# Reading a nanobody interface, edit by edit

Our starting design is a nanobody, a single antibody domain, set against the Cro/C1-type HTH DNA-binding domain-containing protein of Parapedobacter koreensis.

Target sequence: MIIIFFKSYFYGCDYRQMALKQETLTPLGYYLAKKPVSKSKLGRMTGITKDRVGNLCNNIKSKPTIEEVYLIGLAVDGTYEKLMEYLCDGIELRPESEWDVTNAKEDY

Starting design: DVQLVESGGGLVQPGGSLRLSCAASESLFSYNHMAWYRQGPGEQRELVAVIRYRGKADYADSVKGRFTISRDNAKNMVYLLMSNLRPEDTAVYYCNRLGGNPWGQGTQVTVSS

Backbone model:
């Protein structure tokens, strides 16, 4: 039996690897897996290498740059806002009650 | 410290229901999209359901309409309500954040007559 070679597929992330290693799929990887933009087209549109995209999709320690989020959002959604909102879901400023609590420790 | 404790698994008949629970440490849970995964015998761990921090859920096609993921952000809990269970749903079920490490021990679900 010939070992089936693991290959890259049409979408921005390697969804074949997703089926085999879904446990490593980062939030960005999951987002891209649901978009109909091929891996090669994403690369042509953004200039981000296939290896870099793969790393962003499968390694939680690999964080996208602001420029990468912007470009990827434009490539897959036509706008950066949807991806940004997804990746930052649940991130909020601290409660307003804490904004005006000056540095009482520092003021002493 | 990162901690995941899955519970609620067991033996159930086809067509039955089961509710899984996951207690997660605040550092793993807060602001993260949470997910349930499962791993059948000899298989890779696969994604079953995802819930965004603000509660929007998404499901693998194989479980749509039968499973419901939910979360309680005040308690750092994630749940999976499984209905109309089938033998092919037999697996060890794990929860984690998307892209997560480490893994808990999981909880065994066995669907058998």
């Amino acid at each position: 039996m010939i070992i089936i070679f693991f290959k890259s597929y049409f979408y921005g992330c390697d969804y074949r690897q997703m089926a085999l290693k879904q446990e490593t799929l980062t939030p960005l990887g999951y987002y891209l897996a649901k978009k109909p933009v091929s891996k090669s087209k994403l690369g042509r549109m953004t200039g981000i290498t296939k290896d870099r995209v793969g790393n962003l999709c499968n390694n939680i320690k690999s964080k996208p740059t602001i420029e990468e989020v912007y470009l990827i959002g434009l490539a897959v959604d036509g706008t950066y806002e949807k991806l940004m909102e997804y990746l930052c879901d649940g991130i909020e400023l601290r409660p307003e009650s804490e904004w005006d609590v000056t540095n009482a420790k520092e003021d002493y | 410290d990162v901690q995941l404790v899955e519970s609620g698994g067991g033996l159930v008949q086809p067509g039955g229901s089961l509710r899984l629970s996951c207690a997660a440490s605040e550092s793993l849970f807060s602001y993260n999209h949470m997910a349930w995964y499962r791993q059948g015998p000899g298989e890779q761990r696969e994604l079953v359901a995802v819930i965004r921090y603000r509660g929007k859920a998404d499901y693998a096609d194989s479980v749509k309409g039968r499973f419901t993921i939910s979360r309680d952000n005040a308690k750092n809990m994630v749940y999976l309500l499984m209905s109309n269970l089938r033998p092919e749903d037999t697996a060890v079920y794990y929860c984690n954040r998307l892209g997560g490490n480490p893994w808990g021990q999981g909880t065994q679900v066995t669907v058998s007559s």

Every structure and effect here is computed, and none has been confirmed by experiment. Numbering runs sequentially along each chain, without an antibody scheme.

The nanobody's CDR1 and CDR2 loops gather around the target's Y86, at the end of a helix, and the loop from D89 onward. CDR3 meets target L25, P27 and Y30. The framework joins in too: binder Y37, R45 and W103 surround target E23, while binder L47 rests on target Y30.

Each variant is compared with the working design, the best so far. Edits always name binder residues.

## L98R

In CDR3, L98 lies against target P27 and Y30. Does arginine here leave binding unchanged?

No, predicted binding goes down, and we keep the starting design. The variant finds no reliable placement on the target. A proline and an aromatic ring offer a largely nonpolar surface, which probably suits leucine better than a long, charged side chain.

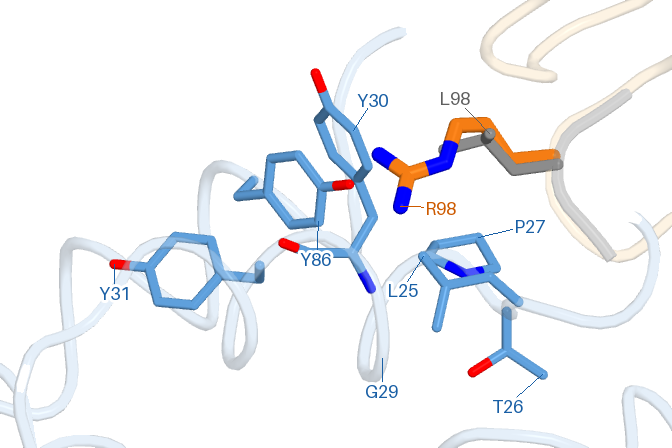
L98R, laid onto the earlier pose near target L25, P27 and Y30, with the old side chain gray, the new one orange and target residues blue. Throughout, dashed lines are the polar contacts of just the one model drawn; the description keeps to bonds found in a majority of the models.

## Y53F+R54I

These CDR2 residues both hydrogen-bond to target D89 through their backbones and touch target G90. R54 also forms a salt bridge with target E92. Where does Y53F+R54I land relative to the working design?

Below it in predicted binding, with no dependable pose. Removing polar groups beside an acidic loop may be costly, though we cannot separate the two edits.

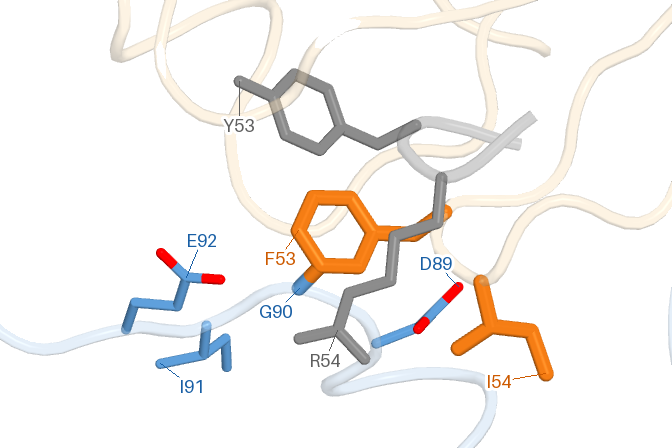
Y53F+R54I beside target D89, G90 and E92.

## Y31W+R54E

Binder Y31, in CDR1, leans on target G90 and I91, while R54 pairs its charge with target E92. Does Y31W+R54E cost us anything?

Yes, the prediction is weaker binding, and the variant's position is uncertain. Glutamate could be repelled by target D89 and E92, but the bulkier tryptophan may contribute too.

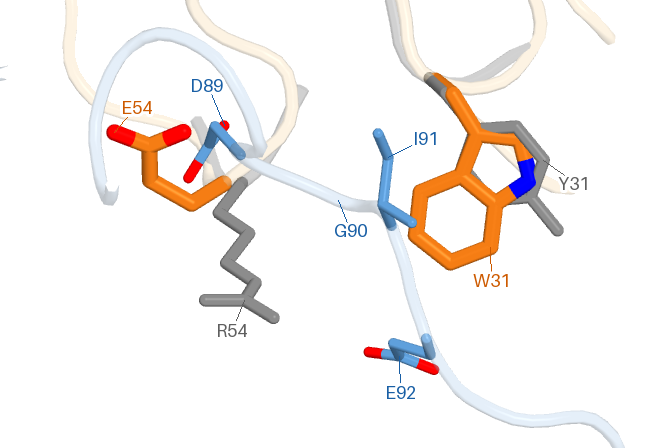
Y31W+R54E, laid onto the earlier pose near target D89, G90, I91 and E92.

## R52L+Y53N

In CDR2, R52 rests against target Y86 and D89 and makes a salt bridge with the latter. Y53 touches target G90 and bonds to D89 through its backbone. Might R52L+Y53N loosen the binder's hold?

No, the predicted hold becomes much firmer, and this becomes the working design. L52 keeps the contact with target Y86 and D89 without the salt bridge. N53 retains the backbone bond and adds a hydrogen bond to the backbone of D89.

Leucine plausibly suits the tyrosine ring, while asparagine's short amide suits an exposed loop backbone. The gain belongs to the pair, and it shows that a salt bridge can be worth trading away.

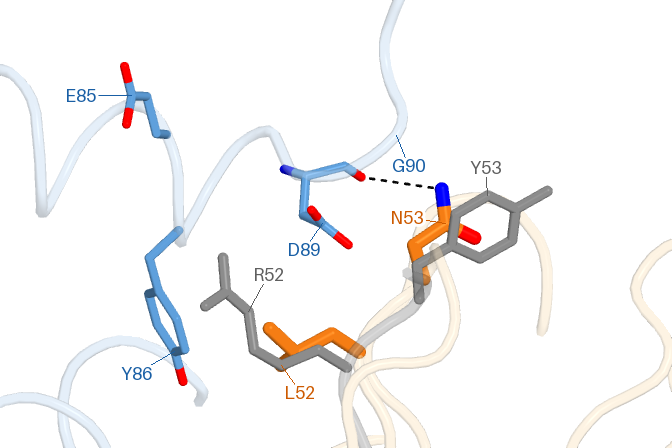
R52L+Y53N beside target Y86, D89 and G90.

## Y31I+R54Y

Binder Y31 now touches target I91, and R54 lies along target D89 and G90, its salt bridge having moved to D89. Is Y31I+R54Y worth making?

Probably not: binding is predicted to fall sharply, and no convincing pose emerges. Tyrosine may be a bulky, poor partner for the aspartate, although the edit at 31 clouds that reading.

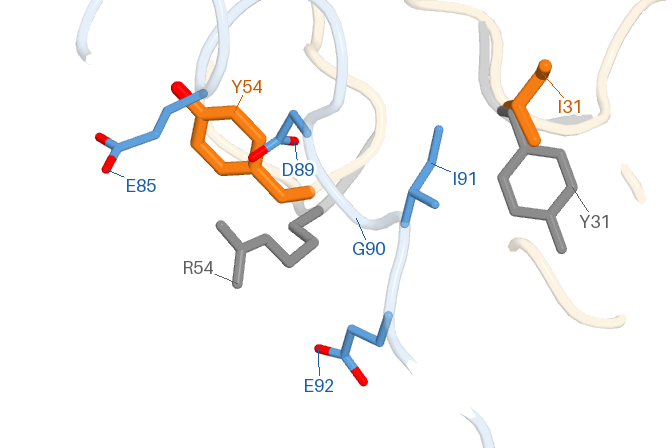
Y31I+R54Y, laid onto the earlier pose near target D89, G90 and I91.

## R54Y+L98F

R54 engages target D89 and G90, and L98 covers target P27 and Y30. Does an aromatic ring at both positions leave binding unchanged?

No, predicted binding drops a long way, again without a settled pose. Phenylalanine preserves the nonpolar character at 98 but changes the shape. Since R54Y also appears in the previous variant, we cannot pin the loss on L98F.

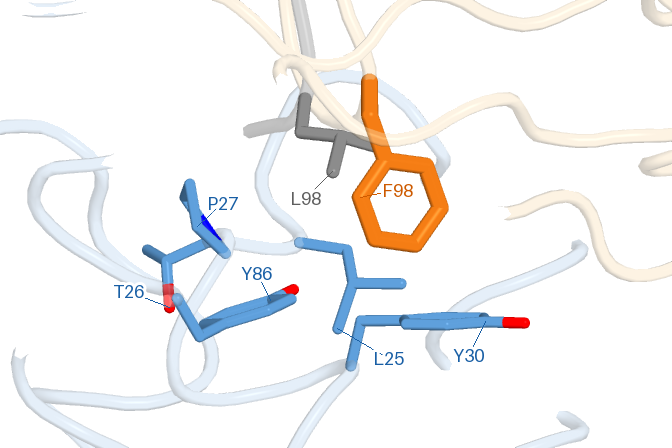
L98F beside target P27, Y30 and Y86.

## R54I

This time the arginine paired with target D89 changes alone. Where does R54I land relative to the working design?

Far below it in predicted binding, with no trustworthy placement. Here the loss belongs to one position. Isoleucine is branched close to the backbone and cannot hydrogen-bond through its side chain, so it probably makes an awkward neighbor for the target's carboxylate.

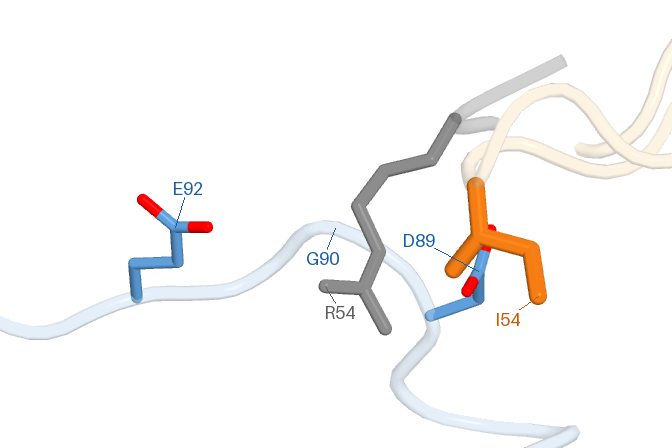
R54I, laid onto the earlier pose near target D89, G90 and E92.

## Y31R+H33F

In CDR1, Y31 touches target I91, while H33 sits against target Y86 and hydrogen-bonds to its backbone. Does Y31R+H33F cost us any binding?

No, it gains predicted binding and becomes the working design. R31 only brushes target I91 and E92. F33 gives up the hydrogen bond but spans target P27, Y86 and D89, and binder L98 picks up contact with target T26.

Phenylalanine seems to fill the space between the proline and tyrosine more fully. That is an inference from the contacts, since neither edit is tested alone.

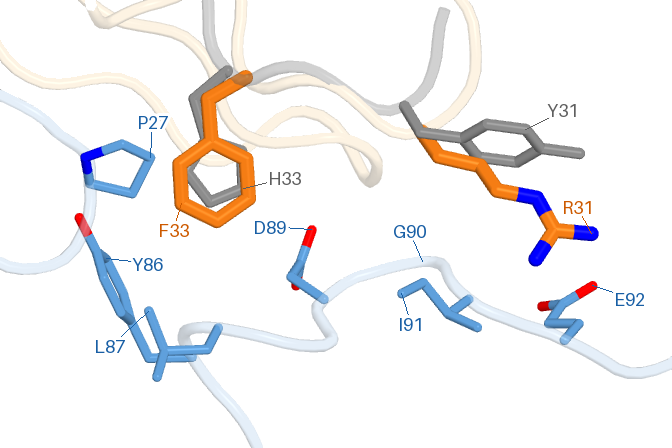
Y31R+H33F among target P27, Y86, D89, I91 and E92.

## R54Q+G99R

R54 still pairs with target D89. In CDR3, G99 makes a backbone-to-backbone hydrogen bond with target L25. Would R54Q+G99R reduce the binder's hold?

Yes, the predicted hold is greatly reduced, and the pose becomes unreliable. Arginine may be hard to accommodate where two backbones approach so closely, but glutamine at 54 could share the blame.

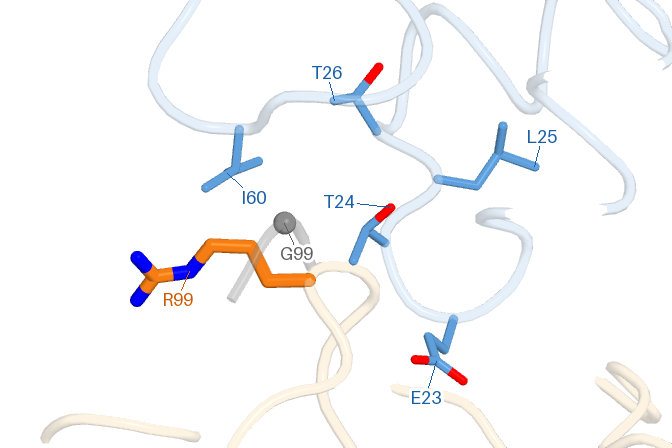
G99R near target E23, L25 and I60.

## R54S

R54 gives us a salt bridge and a backbone hydrogen bond to target D89, along with contact at G90. Is swapping it for serine worthwhile?

Probably, yes. A gain in binding is predicted, and we carry R54S forward. S54 keeps the backbone bond, and its hydroxyl also bonds to target D89. Binder K56 now supplies a salt bridge to that aspartate, while binder N53 stops leaning on D89 and bonds to the backbone of target G90.

Position 54 evidently needs no positive charge. Comparing serine with isoleucine suggests that a small hydrogen-bond donor lets CDR2 settle around the aspartate.

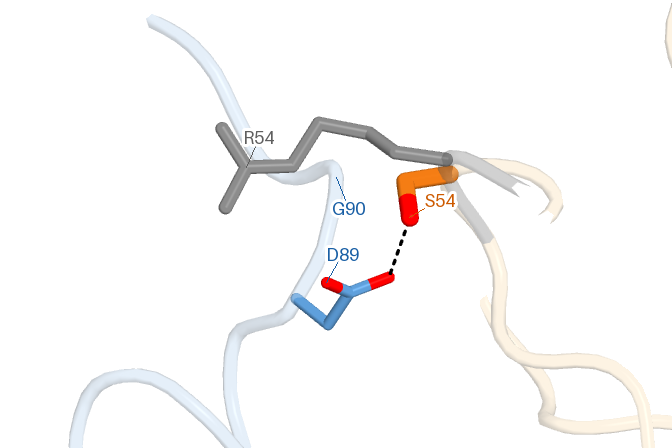
R54S beside target D89 and G90.

## N53H+R97E

N53 hydrogen-bonds with target D89 and G90, and R97 in CDR3 lies against target I60. Does N53H+R97E leave binding unchanged?

No, it lowers predicted binding. H53 keeps the backbone bond to target D89 and still touches G90, but loses the hydrogen bond there. E97 scarcely reaches target I60, and binder R45 no longer rests against target E23. Either the ring's different geometry or the shorter, oppositely charged glutamate could account for the decline.

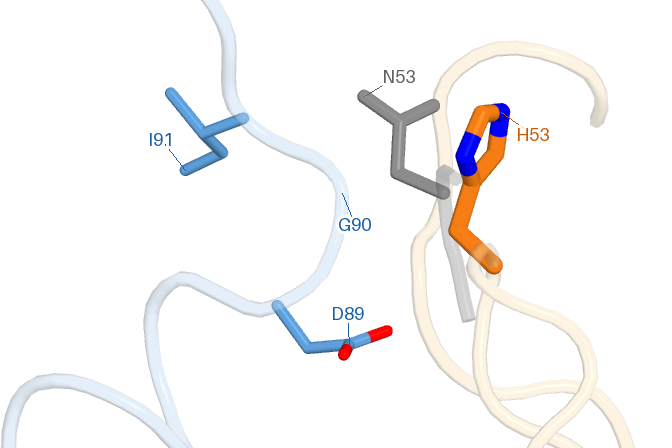
N53H beside target D89, G90 and I91.

## L52D+G99P

L52 contacts target Y86 and D89, and G99 bonds to the backbone of target L25. Where does L52D+G99P fall against the working design?

Far below it, by prediction, and without a credible pose. Each edit has a plausible drawback. Aspartate brings negative charge next to target D89, while proline restricts the backbone and lacks the amide hydrogen that glycine can donate.

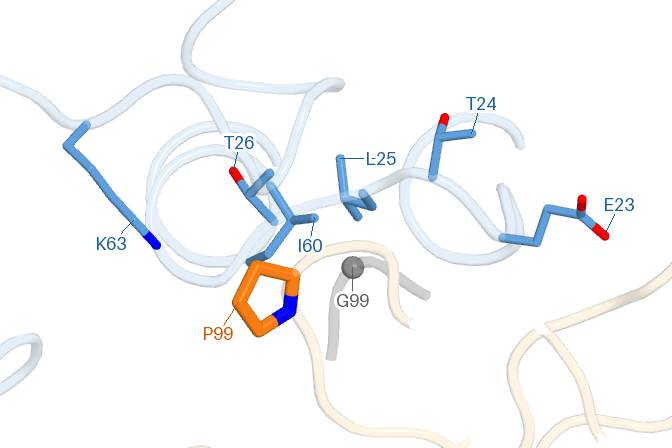
G99P, laid onto the earlier pose near target T24, L25 and I60.

## G99Y

Now G99, the backbone partner of target L25, changes alone. Does tyrosine here cost us anything?

Yes, a great deal of predicted binding is lost. Y99 keeps the backbone bond and even reaches target I60, but the binder shifts. Binder R45 and D58 lose their close fit against target E23 and Y30, respectively, and binder N53 loses its bond to target G90.

Making room for the ring probably displaces the wider interface. A new local contact can come at the expense of distant ones.

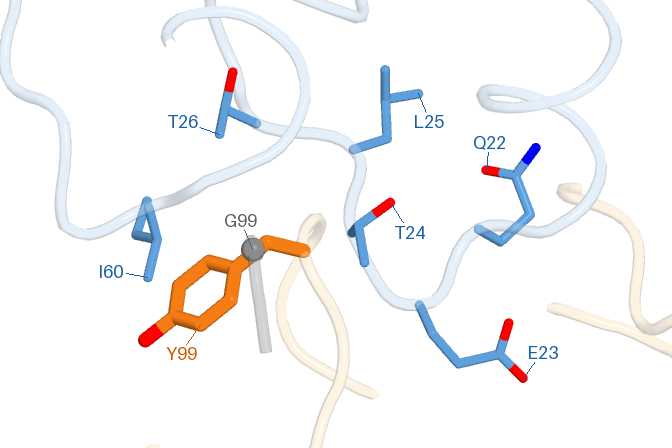
G99Y near target E23, L25 and I60.

## N53D+G99D

N53 bonds to the target's D89–G90 stretch, and G99 to target L25. Might an aspartate at each position weaken the hold?

Yes, the modelled hold is far weaker, with no clear placement. D53 replaces a donor amide with a negative charge near target D89, and D99 adds a side chain where room seems scarce. Either could be responsible.

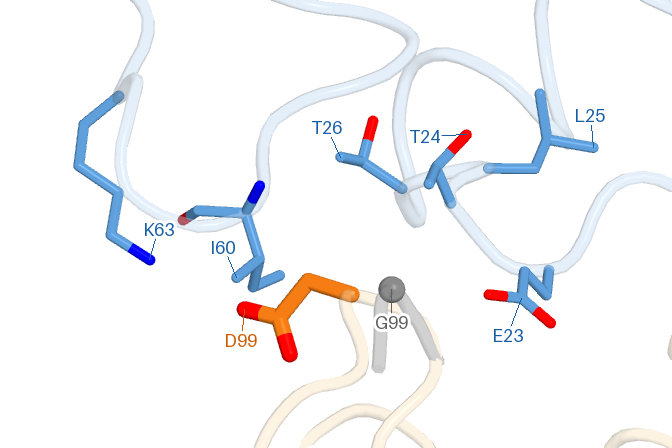
G99D, laid onto the earlier pose near target E23, L25 and K63.

## R31F+D58G

Binder R31 has no consistent contact with the target. D58, in CDR2, rests against target Y30, hydrogen-bonds to it and forms a salt bridge with target K34. Is R31F+D58G worth trying?

Probably not, as a steep fall in binding is predicted. F31 merely grazes target I91, and G58 hardly meets target Y30. Losing the aspartate's polar interactions is the likelier cause, though a contribution from R31F remains possible.

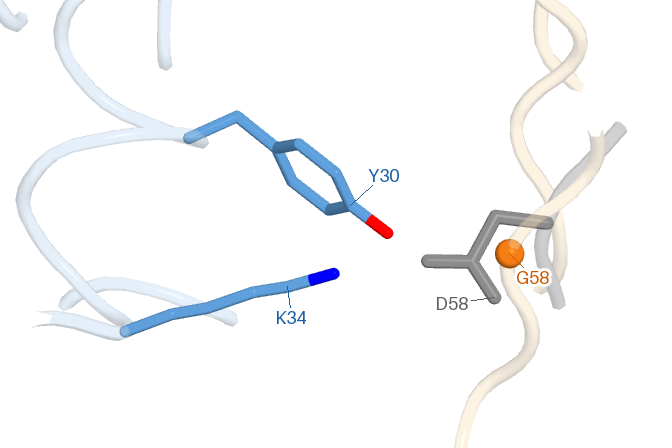
D58G beside target Y30 and K34.

## D58V

Valine is close in size to the aspartate that engages target Y30 and K34. Does D58V leave binding unchanged?

No, predicted binding goes down. V58 makes only faint contact with those residues, and binder K56 loses its salt bridge to target D89. This single edit suggests that the carboxylate matters, since it can both accept the tyrosine's hydrogen bond and balance the lysine's charge.

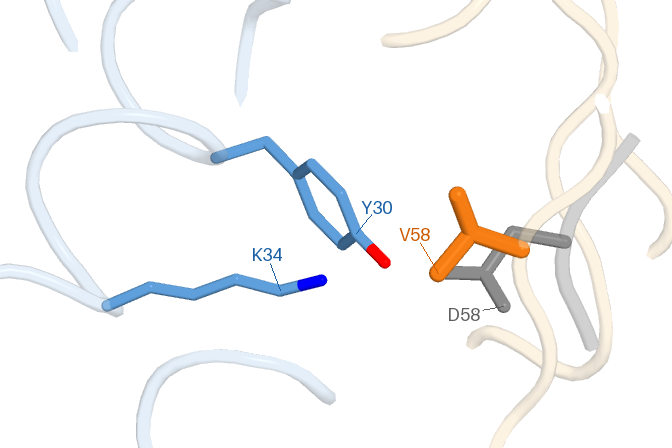
D58V beside target Y30 and K34.

## F33L+S54N

F33 spans target P27, Y86 and D89, while S54 bonds to D89 through both backbone and side chain. Where does F33L+S54N land relative to the working design?

Far below it in predicted binding. L33 retains only target Y86, and N54 is almost out of touch with D89. Binder R31 gains contact with target G90 and I91, but binder L47 leaves target Y30, L52 leaves D89, and N53 loses its bond to G90.

Both edits preserve the general chemistry, so size and shape probably matter at one or both positions.

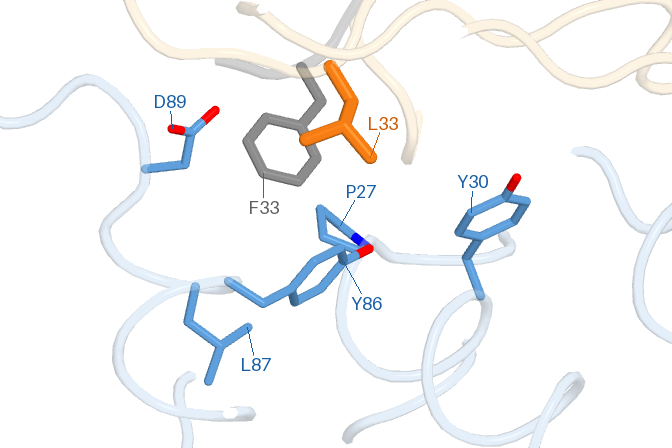
F33L among target P27, Y86 and D89.

## What this target wants from a binder

The best design overall carries Y31R+H33F+R52L+Y53N+R54S. Its predicted binding is far better than the start's, and its interface is modelled with confidence.

Final design: DVQLVESGGGLVQPGGSLRLSCAASESLFSRNFMAWYRQGPGEQRELVAVILNSGKADYADSVKGRFTISRDNAKNMVYLLMSNLRPEDTAVYYCNRLGGNPWGQGTQVTVSS

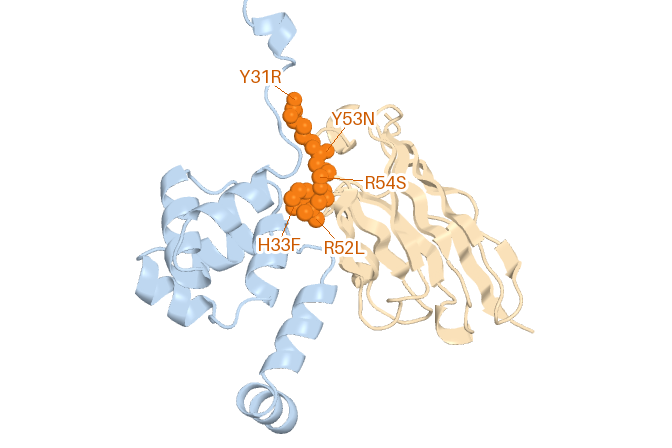
The whole final complex, with the target pale blue, the binder pale orange and side chains that differ from the start as orange spheres.

The predictions favor nonpolar side chains against the target's P27, Y30 and Y86: an aromatic F33 and leucines at binder positions 52 and 98. Around target D89 and G90, they favor compact hydrogen-bonding residues, N53 and S54, with K56 providing the opposite charge. The support is most direct for S54, since F33, L52 and N53 each arrive with another edit.

They also favor keeping the binder's acidic D58 facing target Y30 and K34, and G99 against the backbone of target L25. Binder R97 touches target I60, while position 31 offers little steady contact. In the framework, Y37, R45 and W103 hold target E23, E46 and L47 meet target K21, and L47 joins CDR2's V50 on target Y30, though none of these is tested by an edit.

The single edits argue against arginine at 98, isoleucine at 54, valine at 58 and a bulky ring at 99. The paired edits suggest, less firmly, avoiding other replacements for G99 and any new negative charge near target D89.